Biochemist: The target is flagellar assembly factor FliW from Bacillaceae: MHIETKYHGAISVPEADHKRFPNGLPGFETEKMFVLLPFADNTPYYILQSVKTPELAFVLVNPFLFFETYQFTLDDHTKQAMDVKAREELAVYTVVTLKEPFEETTVNLKAPIVINQRTGKARQMILEDQVYTTRQLLVERNEEASECSS

The starting minibinder is: NILEQEEIELKIELNFKGKLKKVKINIIKSRFKDRTRFDVLIKDNDGYTARARIIRFKSGRITVERLPVKEKKIMDEKFFYKLVLLIIVKVVAQ

Structure prediction before any mutation:
Amino acid sequence: MHIETKYHGAISVPEADHKRFPNGLPGFETEKMFVLLPFADNTPYYILQSVKTPELAFVLVNPFLFFETYQFTLDDHTKQAMDVKAREELAVYTVVTLKEPFEETTVNLKAPIVINQRTGKARQMILEDQVYTTRQLLVERNEEASECSS
Amino acid sequence: NILEQEEIELKIELNFKGKLKKVKINIIKSRFKDRTRFDVLIKDNDGYTARARIIRFKSGRITVERLPVKEKKIMDEKFFYKLVLLIIVKVVAQ
């Protein structure tokens, strides 16, 4: 199947490699099919590209490289909905929001994208019981701006 | 076989492990018929160093290879990958 992409031009991707989001993504509920492409090989960065909408693509990162304590558990109904048979089947990604200036760039740790690598079933979760933020800085912020708040 | 060559310098300030890092990034951009190569040298104000070769193919595919450095102070891997994202967005994908 040939698709048009935001960053990779026209590419050919087997339908078996599509990632299926039965309920889409928040704000994009009609976008059910994506492909996961490396943003750059040998880096933790990926592009989640809409199959039908060329300009709709998300920059993703493997959060465990940058946030060593990041973790969460899937409840049983989510495991069943995603057809999870083993933990090793799951891949976890978080959305990067690129900013100008770059040091304001954020990662959405509260709403990871979880993909079952065996089946291609995927969803974006909301971690309600965790302390994670939707706007975790990828880069540490300068401290001088916060000194007056204490 | 290099068709065109350009030097690019980026300077950025970032916090890392509670310390302000002033980073200089020097890039030699070499354009070929079917790809562009970016030879990258990164140094911070404490002497930590990283080298990388980034290749952008005509297809839009990008590869990153971290290269060995001769310097004794080797840049932290997490910090390196944060700077790699900056380099891709500001320079390579332009």
């Amino acid at each position: 199947m040939h698709i048009e992409t935001k960053y990779h031009g026209a590419i050919s991707v087997p339908e078996a490699d599509h990632k299926r989001f039965p309920n889409g993504l928040p704000g994009f509920e009609t976008e059910k099919m994506f492909v996961l492409l490396p943003f750059a090989d040998n880096t933790p960065y990926y592009i989640l590209q809409s199959v039908k909408t060329p300009e709709l693509a998300f920059v993703l990162v493997n959060p465990f490289l940058f946030f060593e304590t990041y973790q969460f558990t899937l409840d049983d109904h989510t495991k069943q909905a995603m057809d999870v048979k083993a933990r090793e089947e799951l891949a976890v990604y978080t959305v990067v929001t690129l900013k100008e200036p770059f040091e304001e760039t954020t990662v959405n740790l509260k709403a990871p994208i979880v993909i079952n690598q065996r089946t291609g079933k995927a969803r974006q979760m909301i971690l309600e019981d965790q302390v994670y933020t939707t706007r975790q800085l990828l880069v540490e912020r300068n401290e001088e701006a916060s000194e007056c708040s204490s | 076989n290099i068709l065109e060559q350009e030097e690019i310098e980026l300077k950025i300030e970032l916090n890392f492990k509670g310390k302000l890092k002033k980073v200089k990034i020097n890039i030699i951009k070499s354009r070929f018929k079917d790809r562009t190569r970016f030879d990258v040298l990164i140094k911070d104000n404490d002497g930590y160093t990283a080298r990388a070769r980034i290749i952008r193919f005509k297809s839009g595919r990008i590869t990153v290879e971290r290269l060995p450095v001769k310097e004794k102070k080797i840049m932290d891997e997490k910090f390196f990958y944060k700077l790699v994202l900056l380099i891709i967005v500001k320079v390579v994908a332009q």

Structures and binding outcomes alike are computed here, not measured.

True or false: K to T at binder position 82 strengthens binding.

Structural biologist: True, predicted binding improves. In the binder's helix, K82 lies against target F66 and L138, hydrogen-bonding to the latter's backbone. T82 meets target F102 instead, and a short, uncharged side chain may suit these hydrophobic surroundings better. This becomes the reference, the design to beat.

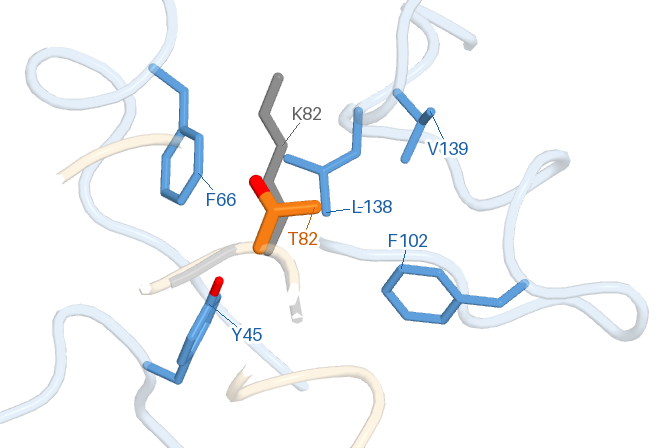
K to T at position 82 near target F66, F102 and L138, with the old side chain gray, the new orange and target residues blue. The close-ups each come from a single predicted structure, whose polar contacts are dashed; a bond that most other predictions lack is treated as absent in the text.

Biochemist: Good or bad for binding: I to P at position 62, V to E at 64 and V to L at 84?

Structural biologist: Bad, by prediction. Binder P62 preserves the backbone hydrogen bond to target D41, but E64 loses its own, along with contact to target T43. L84 reaches T43, while binder Y81 lets go of it. An acid beside D41 is a plausible culprit, though not isolated.

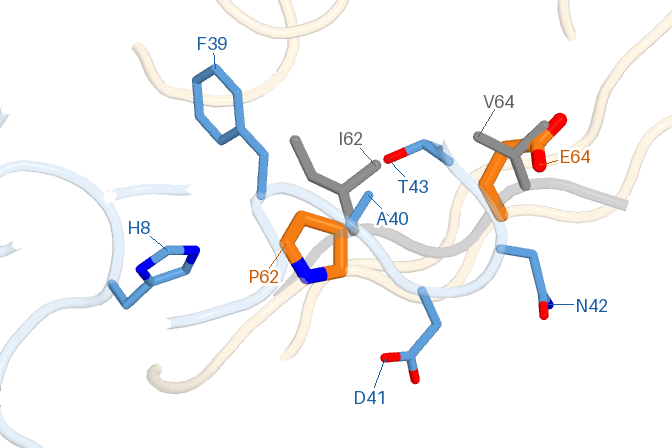
V to E at position 64 and I to P at 62, beside target A40, D41 and T43.

Biochemist: Could G to N at position 60, E to A at 77 and L to M at 86 give a tighter hold?

Structural biologist: No, the modelled hold stays similar. Binder N60 picks up target H8, position 77 still has no steady partner, and M86 rests on target F102 as leucine does. The reference stands.

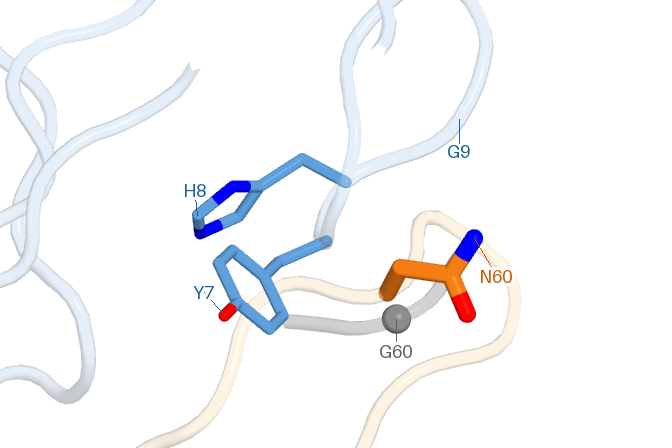
G to N at position 60, near target Y7, H8 and G9.

Biochemist: Are E to D at position 13, K to E at 78 and L to M at 86 tolerated without loss of affinity?

Structural biologist: No, predicted affinity drops. Binder E78 still touches target F66 but loses lysine's hydrogen bond to its backbone. Position 13 only grazes the target, and M86 has just appeared in a neutral combination, so I suspect the charge reversal near an acidic surface.

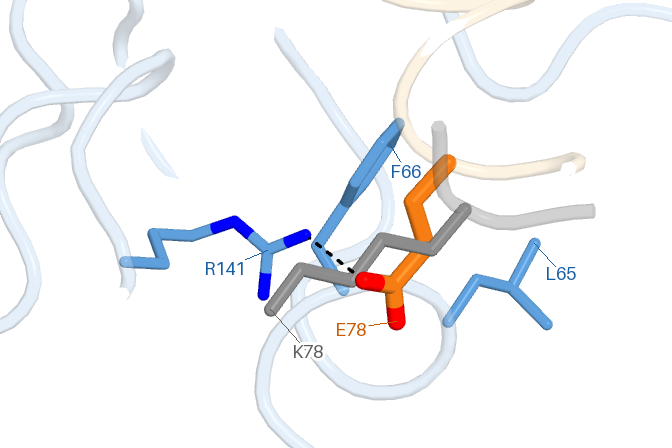
K to E at position 78, near target L65, F66 and R141.

Biochemist: With T to S at position 63 and E to K at 77, is binding more or less avid?

Structural biologist: About equally avid in the model. Binder S63 keeps the strand's contact with target D41, and K77 reaches target L65 without evident benefit. Neither is kept.

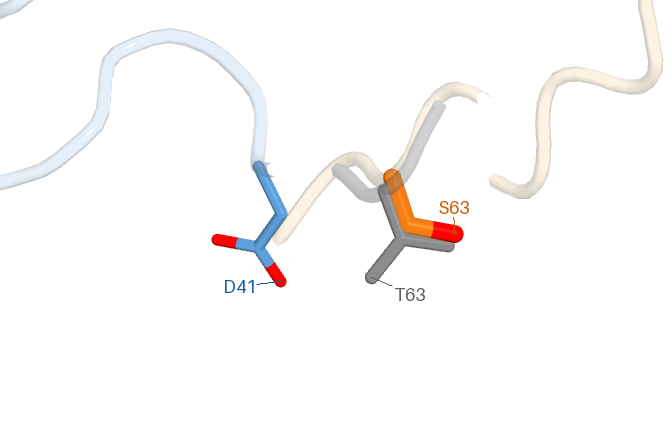
T to S at position 63, beside target D41.

Biochemist: Are I to L at position 42 and M to I at 75 deleterious?

Structural biologist: No, they are predicted to be neutral. Neither binder position, one in a strand and one in a loop, steadily touches the target before or after.

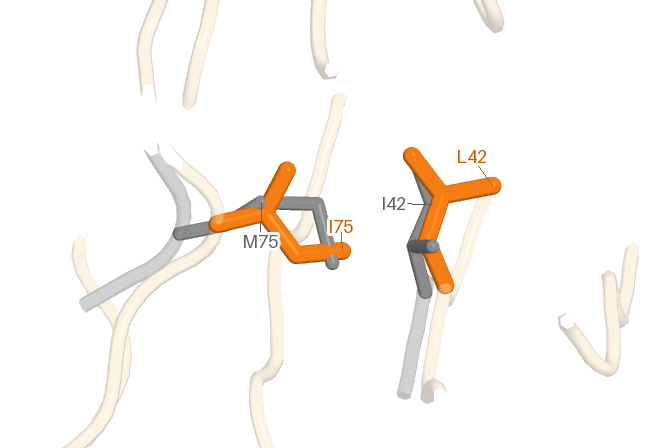
I to L at position 42 and M to I at 75, with no target residue close enough to show.

Biochemist: True or false: Y to F at position 81 with L to F at 86 strengthens binding.

Structural biologist: True, computed binding improves. Binder F81 gives up the hydrogen bond to target N42, stays on T43 and P44, and now nestles against Y45. F86 puts an aromatic ring against target F102, which binder I12 also reaches. Better hydrophobic packing is the likely reason, though the credit can't be divided. Both enter the reference.

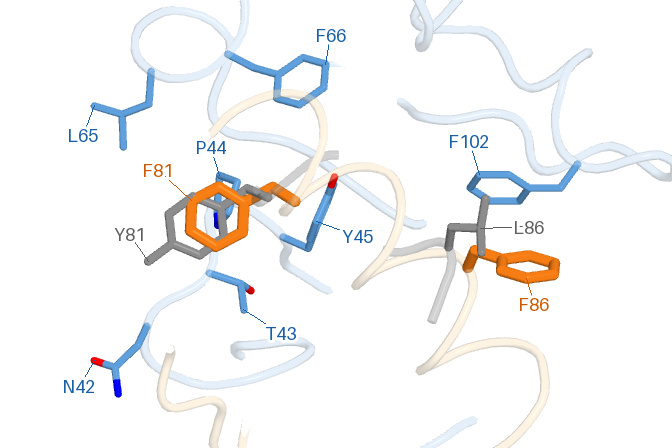
Y to F at position 81 and L to F at 86, with target T43, P44, Y45 and F102.

Biochemist: Good or bad: G to T at position 18, I to V at 62 and T to Y at 82?

Structural biologist: Neither, as modelled. Binder T18 loses a faint loop contact, V62 retains the links to target A40 and D41, and Y82 spreads from target F102 to L138 and V139. Smallness is apparently not essential at 82, but the reference is unchanged.

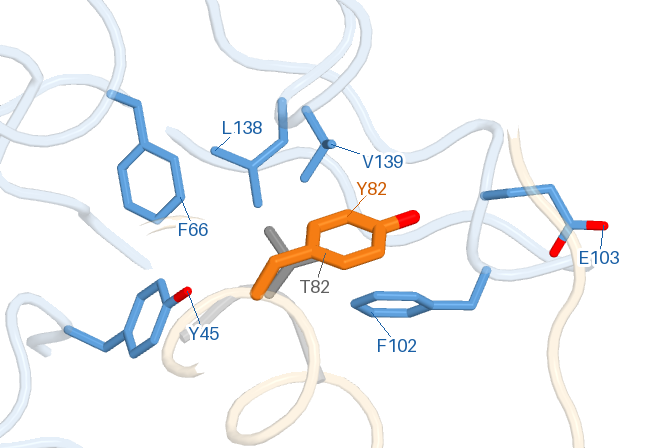
T to Y at position 82, near target F102, L138 and V139.

Biochemist: Could L to P at position 85, F to L at 86 and I to N at 88 tighten the hold?

Structural biologist: No, the predicted hold is far looser. Binder L85 sits among target F39, Y45, L98 and F102; proline loses F39 and L98 and may distort the helix. L86 still meets target F102, but polar N88 hardly reaches F39. Together they probably undermine the hydrophobic center of the interface.

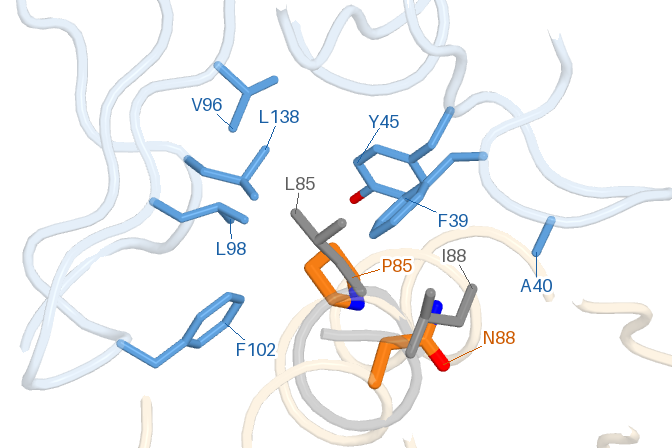
L to P at position 85 and I to N at 88, facing target F39, Y45, L98 and F102.

Biochemist: Is F to Y at position 16 tolerated?

Structural biologist: Yes, with computed affinity essentially unchanged. Either ring on this binder strand only brushes target V139, so the hydroxyl seems to add little. F16 stays.

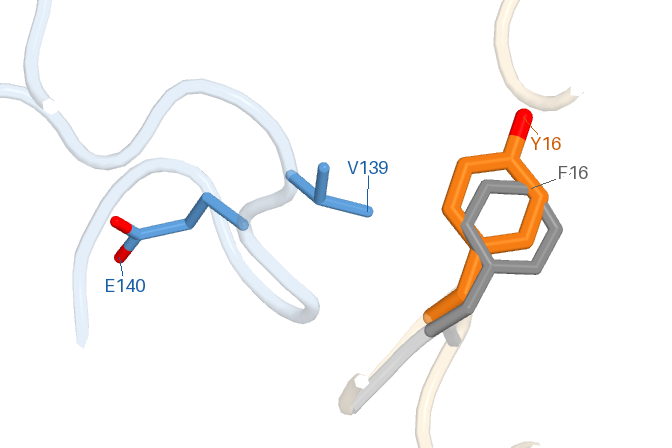
F to Y at position 16, near target V139 and E140.

Biochemist: More or less avid with L to S at position 14, L to E at 85 and A to I at 93?

Structural biologist: Far less avid, the model predicts. Binder S14 largely abandons target E103 and V139, and E85 loses target F39 and F102, while I93 gains contact with target Y7. Placing a charge in a hydrophobic patch is probably costly, though the loss at 14 may contribute.

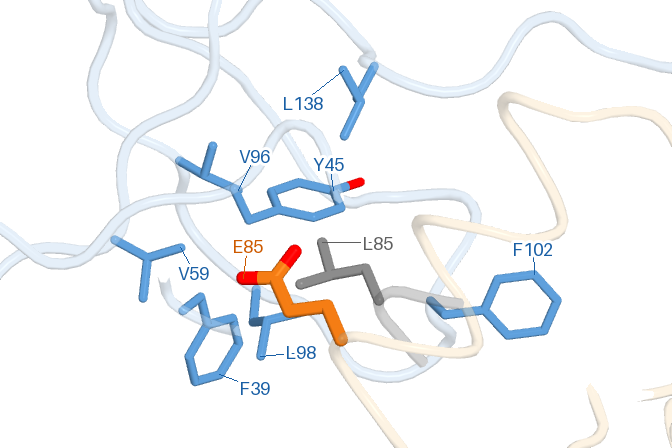
L to E at position 85, among target F39, Y45, L98 and F102.

Biochemist: Is K to N at position 58 deleterious?

Structural biologist: No, it is neutral in the prediction. This binder loop position makes no lasting target contact with either side chain.

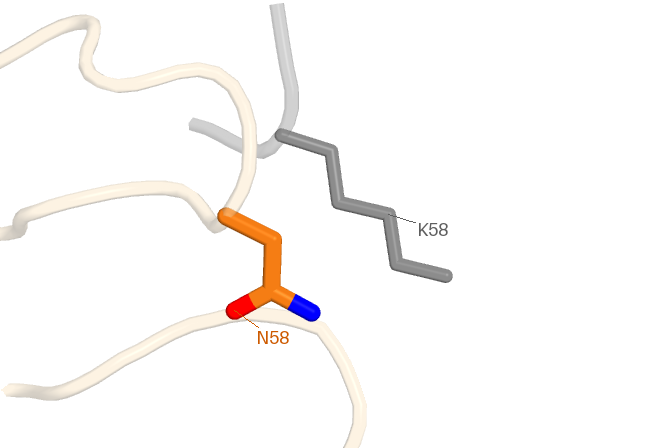
K to N at position 58, with no target residue in range.

Biochemist: True or false: T to S at position 63, on its own, strengthens binding.

Structural biologist: False; predicted binding is essentially unchanged. Serine's contact with target D41 is fainter, suggesting that threonine's methyl matters little. The reference keeps T63.

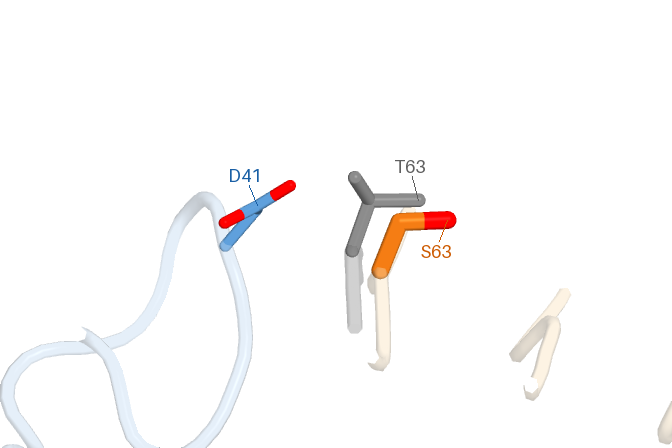
T to S at position 63, next to target D41.

Biochemist: Good or bad: I to A at position 88?

Structural biologist: Bad, in the model. Alanine still touches target F39, but binder L85 loses that ring and F81 loses target Y45. A larger side chain here may help seat the helix.

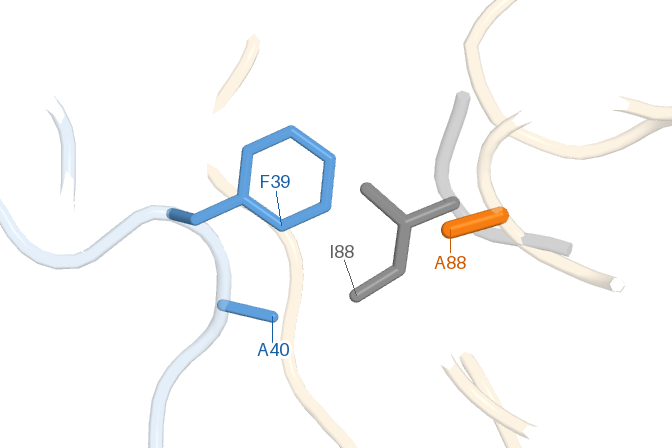
I to A at position 88, facing target F39 and A40.

Biochemist: Could V to H at position 84 give a tighter hold?

Structural biologist: No, a much looser one is predicted. Valine in the binder's helix merely skims target T43, and histidine has no steady partner. Binder K78 loses a salt bridge to target E140, but that also happens in neutral steps. The contacts don't explain so large a drop.

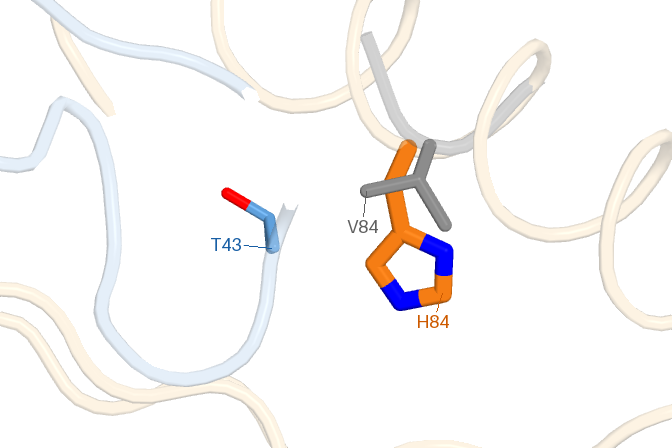
V to H at position 84, near target T43.

Biochemist: Are I to V at position 12, E to T at 13 and I to L at 88 tolerated?

Structural biologist: Yes, and predicted affinity even improves. Binder V12 eases off target F102, T13 remains marginal, and L88 covers target A40 as well as F39. Elsewhere, binder K17 gains a backbone hydrogen bond with target E140. Leucine's shape may fit better, but no replacement is isolated. All three join the reference.

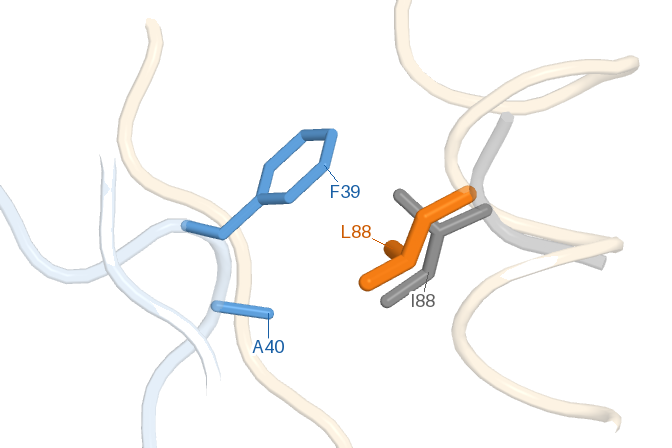
I to L at position 88, against target F39 and A40.

Biochemist: More or less avid with L to P at position 14?

Structural biologist: Less avid, as computed. Proline trades leucine's packing against target E103 and V139 for contact with R141, and binder K17 and G18 lose their backbone hydrogen bonds to target E140 and R141. It may bend the binder's strand, shifting the following loop. L14 stays.

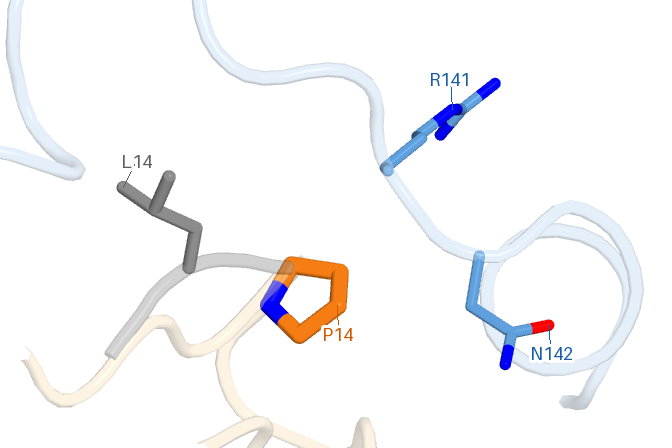
L to P at position 14 near target R141 and N142, with the old binder overlaid on the new pose.

Biochemist: Which design is best overall?

Structural biologist: The one carrying V12, T13, F81, T82, F86 and L88. It is predicted to bind far better than the start, with a confidently modelled interface: NILEQEEIELKVTLNFKGKLKKVKINIIKSRFKDRTRFDVLIKDNDGYTARARIIRFKSGRITVERLPVKEKKIMDEKFFFTLVLFILVKVVAQ

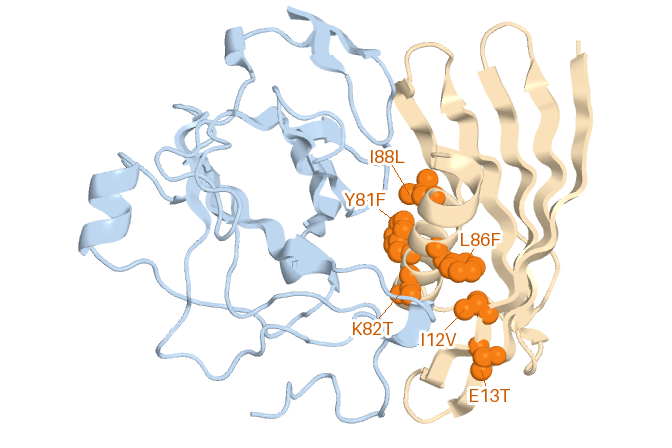
The final complex, target pale blue and binder pale orange, with side chains changed from the start as orange spheres.

Biochemist: What does this target want from a binder?

Structural biologist: The predictions favor a helix with a hydrophobic face. Binder L85 sits centrally among target F39, Y45, L98 and F102, with leucine at 88, valine at 89 and phenylalanines at 81 and 86 around it. Position 82 does better with threonine than lysine, and small, nonpolar V84 is worth preserving.

At the edges, they favor keeping the backbone bonds from binder 62 and 64 to target D41, and from 17 and 18 to target E140 and R141, with L14 against target V139. Binder R61, K78 and K90 offer positive charges to target D41, E68 and E100.

They disfavor proline at 14, histidine at 84 and alanine at 88. Proline or glutamate at 85 and acids at 64 or 78 also look risky, although those appear only in combinations.